# Reading the interface of a minibinder for Hfq

The starting design is a 94-residue minibinder that lays its third strand alongside a strand of the target, the bacterial RNA-binding protein Hfq, and rests its second helix on the neighboring surface. Every structure and outcome described here is computed, and none has been measured.

Target sequence: MTKVVNNLQDIFLNGARKNRIPVTIYLTNGFQLKGFVKGFDNFTVILDSDGKQMMIYKHAISTINPAKPLLFVQNPNGDDYKDKE

Starting design: SILVAKKLFTVHAKKGGSVNVEVNIQVEKGRPPMLVIILDVKKLKKKDWRRVRRRIVRRIKRFFRDEVGVDPDKFEEMLKRVIAEMLASADDNQ

Backbone model:
């Protein structure tokens, strides 16, 4: 069975893409790229930076930060009113 | 040590549109390589996408082989897919 992990990075990238949240992508060499996520797959991220399309190999990425929180996507406690039965 | 290489080129469509391409690659022993490709798409019509994509991929493969020293065939399918997605993303801004 091929393990399909709900990668937290992929969940984040999809949320930023759908909600049009600008991101800052930090590369392993210290460079920063800012823009809007247009797409991604297992190995690449496509960023729209001021109208230019940038493909970034995921292996080059150190950190991806949103310009603002994705609070509804990342409730750490899950606002528990769901019965624990 | 670090190998850093950059290539800039333009692909012109026959009927006026163009794409400026920048390819940045950094290879350092013991670290995954950095690869960043940037497309600046100017007035490119959808009917030209396939031909322009093919030419972009060919030029990048040549750069990898001749100037970076990596096997370009290992990247061909990724390049074809990614360049198509980047052209489509540029069109969505219209």
């Amino acid at each position: 069975m091929t393990k399909v992990v709900n990668n937290l990075q992929d969940i984040f990238l999809n949320g930023a893409r759908k909600n049009r949240i600008p991101v800052t992508i930090y590369l392993t060499n210290g460079f920063q790229l800012k823009g809007f996520v247009k797409g991604f797959d297992n190995f690449t991220v496509i960023l729209d930076s001021d109208g230019k399309q940038m493909m970034i190999y995921k292996h080059a990425i150190s950190t991806i930060n949103p310009a603002k929180p994705l609070l509804f996507v990342q409730n750490p406690n899950g606002d528990d009113y769901k019965d624990k039965e | 040590s670090i190998l850093v290489a950059k290539k800039l080129f333009t692909v012109h469509a026959k009927k006026g549109g163009s794409v400026n391409v920048e390819v940045n690659i950094q290879v350092e022993k013991g670290r995954p390589p950095m690869l960043v490709i940037i497309l600046d798409v100017k007035k490119l019509k959808k009917k030209d996408w396939r031909r322009v994509r093919r030419r972009i991929v060919r030029r990048i493969k040549r750069f990898f082989r001749d100037e970076v020293g990596v096997d370009p065939d290992k990247f061909e399918e990724m390049l074809k897919r990614v360049i198509a997605e980047m052209l489509a993303s540029a069109d969505d801004n219209q």

Binder residues L35, I37 and L39 form backbone hydrogen bonds with Hfq Y57, M55 and Q53, while helix 2 covers Hfq T44, I46 and M55. Each trial makes one replacement in the parent sequence, meaning the best binder so far, and is compared with it.

## The strands and the helix beside them

On binder strand 2, Q26 hydrogen-bonds to Hfq N29, so what does Q26E do? It scores below the parent sequence. The variant cannot be placed reliably on the target, leaving no contacts to explain why.

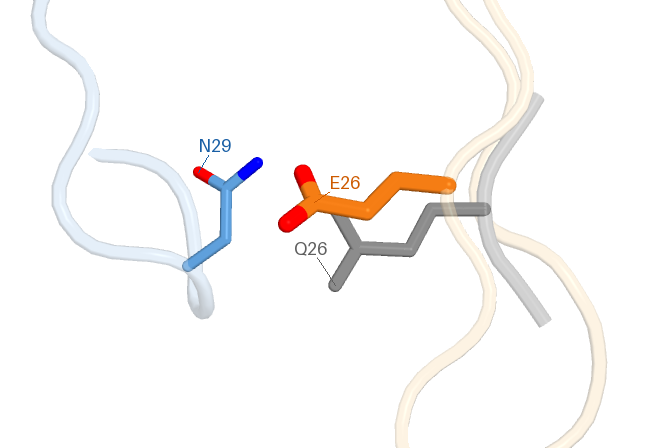
Q26E laid onto the earlier design's pose near Hfq N29, with the old side chain gray, the new one orange and target residues blue. In every panel, a dashed line is a polar contact in that particular model; the text counts only contacts that most of the models share.

How does I38T fare on strand 3, where the isoleucine lies against Hfq K52 and M54? It is predicted to bind worse, and its placement is uncertain. Threonine keeps the branched shape, but its hydroxyl probably suits methionine and the lysine's carbon chain less well.

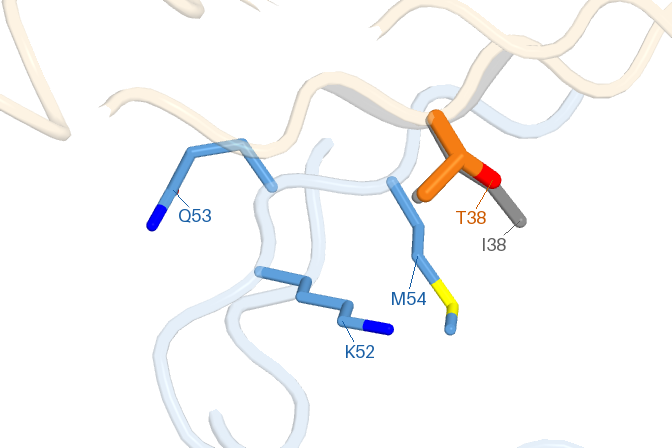
I38T laid onto the earlier design's pose, with Hfq K52, Q53 and M54.

M86 in helix 2 nestles among Hfq I46, Q53, M54 and M55. What follows from M86L? Predicted binding diminishes, and no dependable complex emerges. Leucine is also hydrophobic, so the site may need methionine's reach and flexibility.

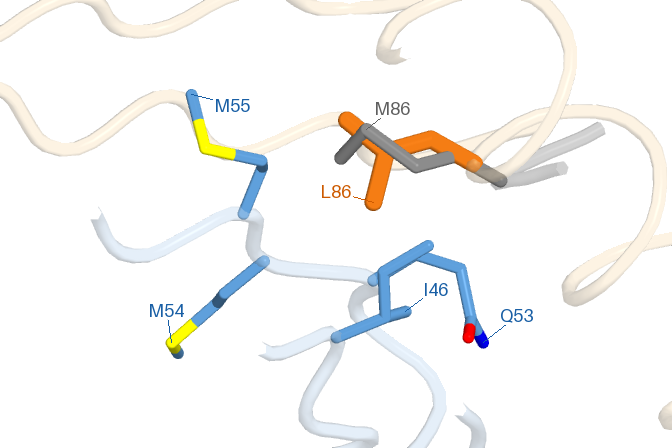
M86L with Hfq I46, Q53, M54 and M55.

What if Q26R puts a positive charge where glutamine bonds to Hfq N29? This replacement is predicted to be damaging. With the binding geometry unresolved, a poor fit for the long arginine is only a guess.

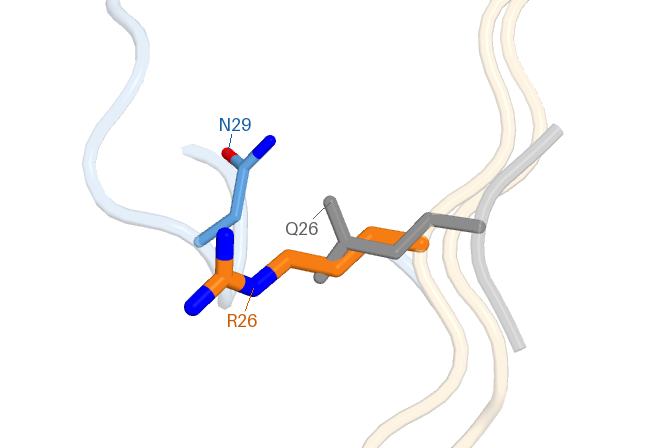
Q26R beside Hfq N29.

What happens when I38S shortens the side chain touching Hfq K52 and M54? The variant scores below the parent sequence and has no clear position on the target. Serine presumably offers too little nonpolar surface.

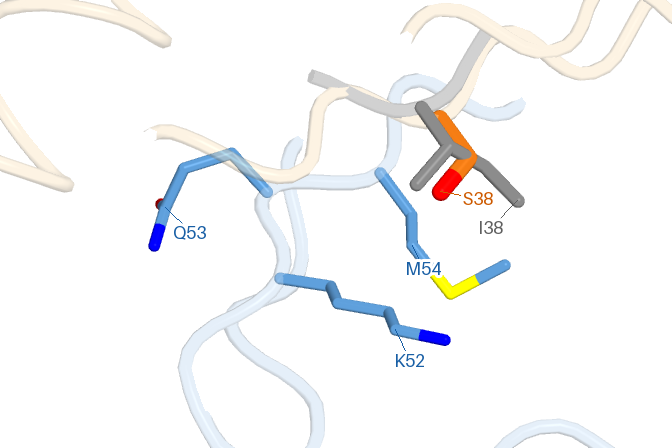
I38S with Hfq K52, Q53 and M54.

V82 in helix 2 presses on Hfq T44 and M55. How does V82G, which removes its side chain, compare? It is predicted to bind far better and becomes the parent sequence. Glycine only grazes Hfq I46 and M55, and binder L35 loses its contact with Hfq M55. Although glycine usually destabilizes helices, here it may relieve crowding and let the helix settle against the target.

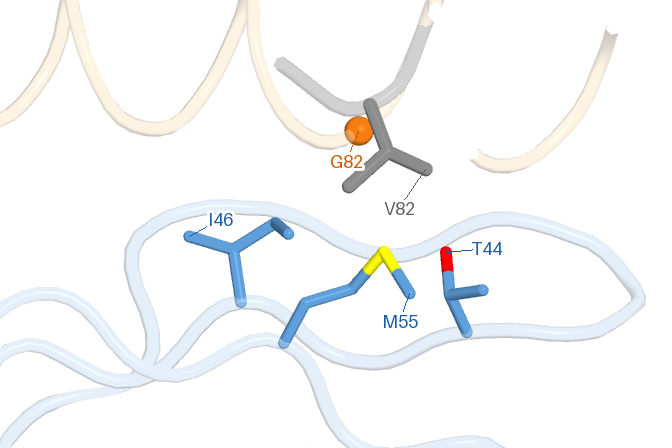
V82G with Hfq T44, I46 and M55.

## The paired strand and its surroundings

In the loop before strand 3, binder P32 touches Hfq H59. What does P32I bring? It scores below the parent sequence, even though isoleucine reaches both Hfq Y57 and H59. Proline's rigidity may be worth more to this loop than the added contact.

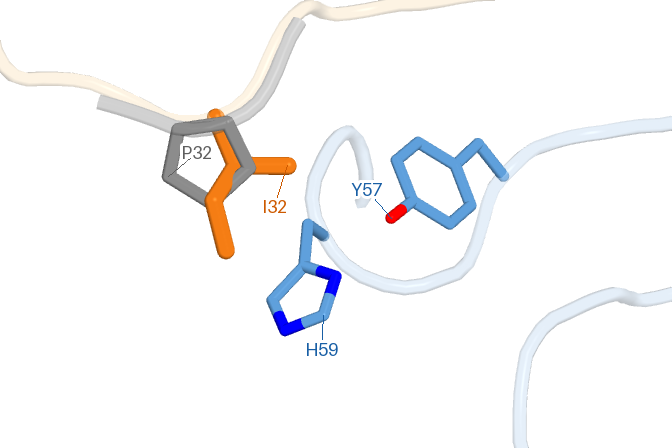
P32I with Hfq Y57 and H59.

Does W49R matter, given that this tryptophan in binder helix 1 has no steady contact with Hfq? The replacement is predicted to diminish binding. Arginine makes no steady contact either, but binder S89 loses its hydrogen bond to Hfq Q53, and A90 its packing there. This suggests an indirect effect through the binder's fold.

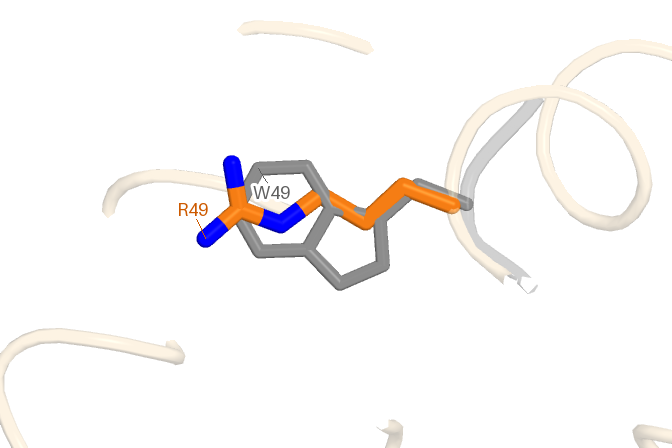
W49R, with no target residue close enough to be drawn.

Binder I37 meets Hfq M55 through both backbone and side chain, so how does I37S turn out? It is predicted to bind far worse, with no trustworthy docked arrangement. Serine could still make the backbone bond, so the likely losses are isoleucine's packing and its preference for strands.

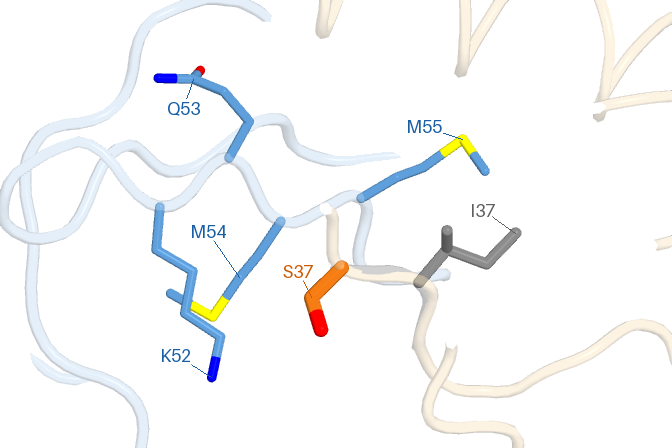
I37S with Hfq K52, Q53, M54 and M55.

Binder Q26 now only brushes Hfq N29. What comes of Q26M? The variant scores far below the parent sequence. Methionine lies against Hfq N29, and binder M34 gains contact with Hfq T28. These gains do not explain the result, though the asparagine may prefer a polar partner.

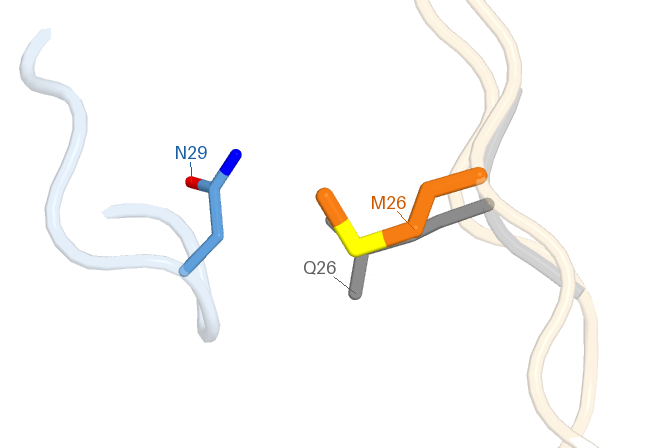
Q26M beside Hfq N29.

## Along helix 2

Near the end of the helix, N93 hydrogen-bonds to Hfq D48. What is the effect of N93S? It is predicted to be tolerated, scoring about level with the parent sequence, and is not carried forward. Serine bonds to the same aspartate, so either small polar group seems adequate.

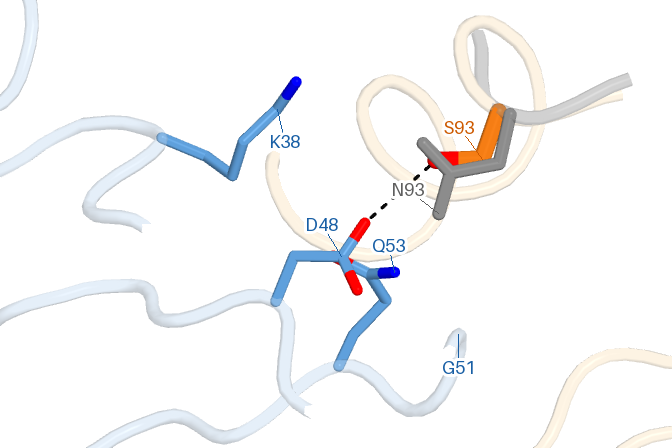
N93S with Hfq K38, D48, G51 and Q53.

What if G82W places a large ring where glycine skims Hfq I46 and M55? Predicted binding falls sharply, and the binder's placement becomes uncertain. Like the comparison with valine, this suggests that there is little room beneath the helix.

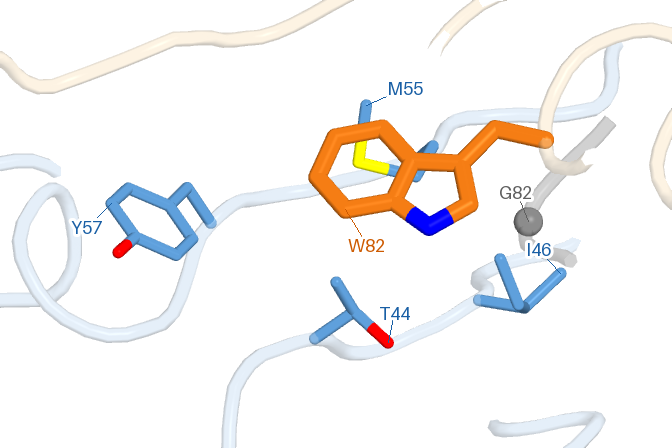
G82W with Hfq T44, I46, M55 and Y57.

Binder A90 rests on Hfq Q53, so how does A90D compare? It scores below the parent sequence. Aspartate keeps that contact, and binder N93 gains a hydrogen bond to Hfq K38. The cost may lie in partly burying a charge, or in giving up helix-friendly alanine.

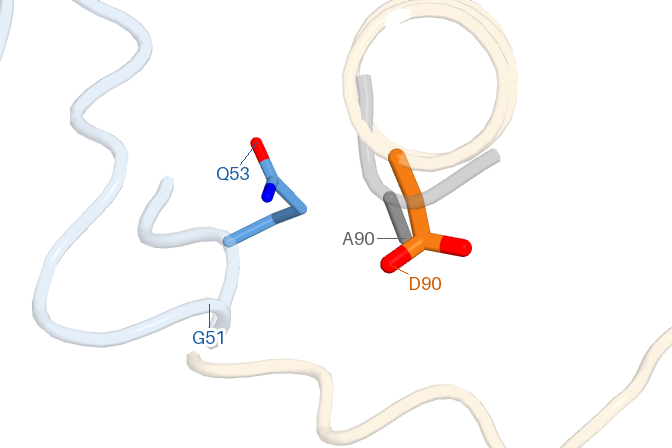
A90D with Hfq G51 and Q53.

## Side chains on strands 2 and 3

What does I38N do, putting an amide where isoleucine meets Hfq K52 and M54? It is predicted to be very damaging, and no reliable bound structure results. As with threonine and serine, a polar group appears ill suited to this patch.

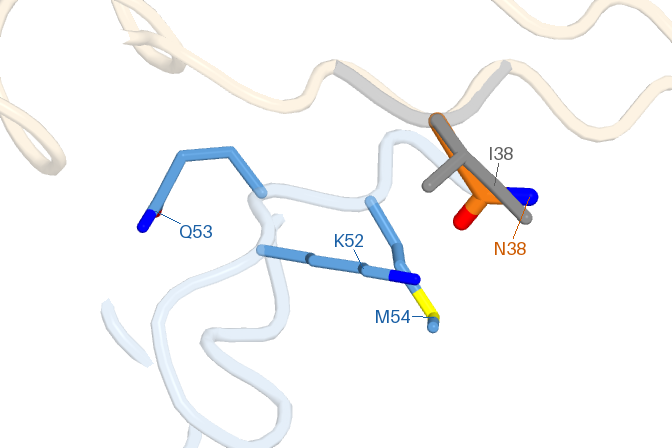
I38N laid onto the earlier design's pose, with Hfq K52, Q53 and M54.

How does Q26E fare in the current parent sequence, where glutamine makes only glancing contact with Hfq N29? It is predicted to boost binding and is carried forward. Glutamate both hydrogen-bonds to that asparagine and lies against it. Only V82G separates this trial from the earlier, unfavorable Q26E, so the benefit probably depends on how the helix is seated.

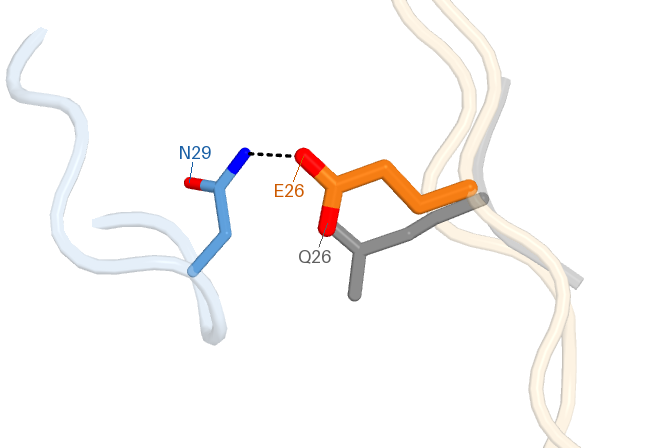
Q26E beside Hfq N29.

And I38V, which trims a carbon from the side chain against Hfq K52 and M54? Predicted binding is essentially unchanged, and the parent sequence keeps isoleucine. Valine holds both contacts. Since it resembles threonine in shape, nonpolar character seems to be what counts here.

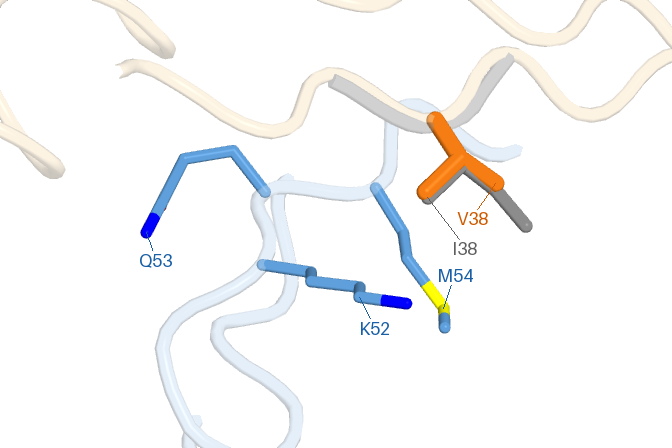
I38V with Hfq K52, Q53 and M54.

## Where helix 2 meets charged target residues

Binder S89 touches Hfq K38 and Q53, hydrogen-bonding to the latter. What does S89D change? The variant is predicted to bind worse. Aspartate stays against the lysine without forming a salt bridge, and both it and binder A90 lose Hfq Q53, which plausibly accounts for the drop.

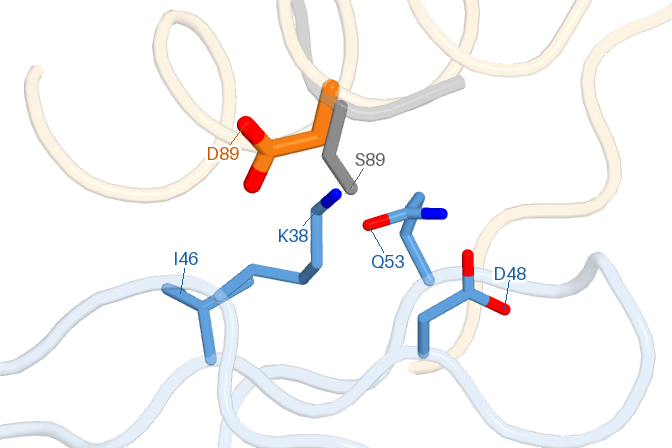
S89D with Hfq K38, I46, D48 and Q53.

What about the opposite charge, S89R, at the same serine between Hfq K38 and Q53? It scores far below the parent sequence. Arginine contacts the lysine and bonds to its backbone, but the link to Hfq Q53 is again missing. Bulk and like-charge repulsion may add to the penalty.

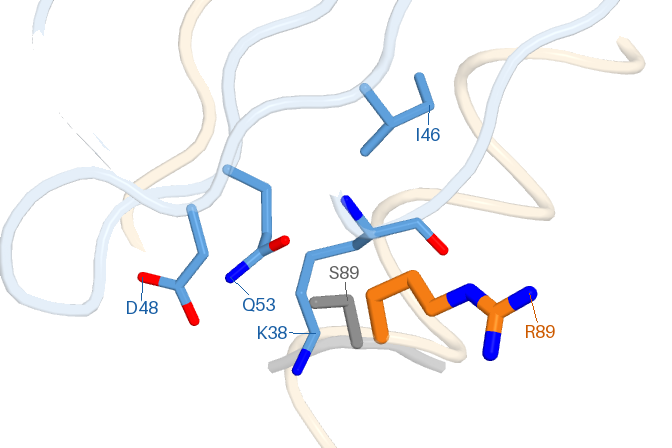
S89R with Hfq K38, I46, D48 and Q53.

Binder E85 leans on Hfq I46, so what results from E85M? It is predicted to be advantageous and joins the parent sequence. Methionine contacts Hfq D41 as well as I46. It probably makes a better neighbor for the isoleucine while removing a negative charge near the aspartate.

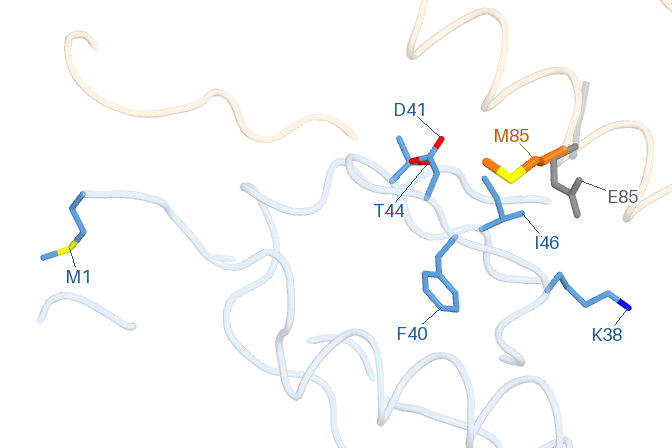
E85M with Hfq M1, K38, F40, D41, T44 and I46.

## What Hfq asks of a binder

The best design in the series carries Q26E, V82G and E85M. It is predicted to bind far better than the start, with a confidently modelled interface.

Final design: SILVAKKLFTVHAKKGGSVNVEVNIEVEKGRPPMLVIILDVKKLKKKDWRRVRRRIVRRIKRFFRDEVGVDPDKFEEMLKRGIAMMLASADDNQ

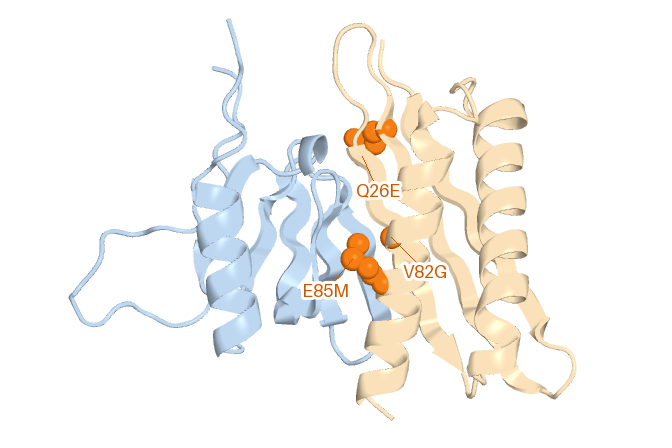
The whole final complex, with Hfq pale blue, the binder pale orange and the side chains that differ from the start as orange spheres.

The predictions favor a binder strand paired with Hfq Q53, M55 and Y57 and carrying branched, nonpolar side chains: isoleucine at 37, and isoleucine or valine at 38. Nearby, they prefer proline at binder position 32 and, once glycine occupies 82, glutamate at 26 facing Hfq N29.

On helix 2, they favor glycine at 82 and methionines at 85 and 86 over the hydrophobic patch around Hfq I46. Serine at 89 and alanine at 90 suit Hfq Q53, while either asparagine or serine at 93 can bond to Hfq D48.

The predictions argue against polar residues at binder positions 37 and 38, bulk at 82, charge at 89 or 90, and methionine or arginine at 26. They also disfavor leucine at 86 and arginine in place of W49, even though that tryptophan makes no steady contact with the target.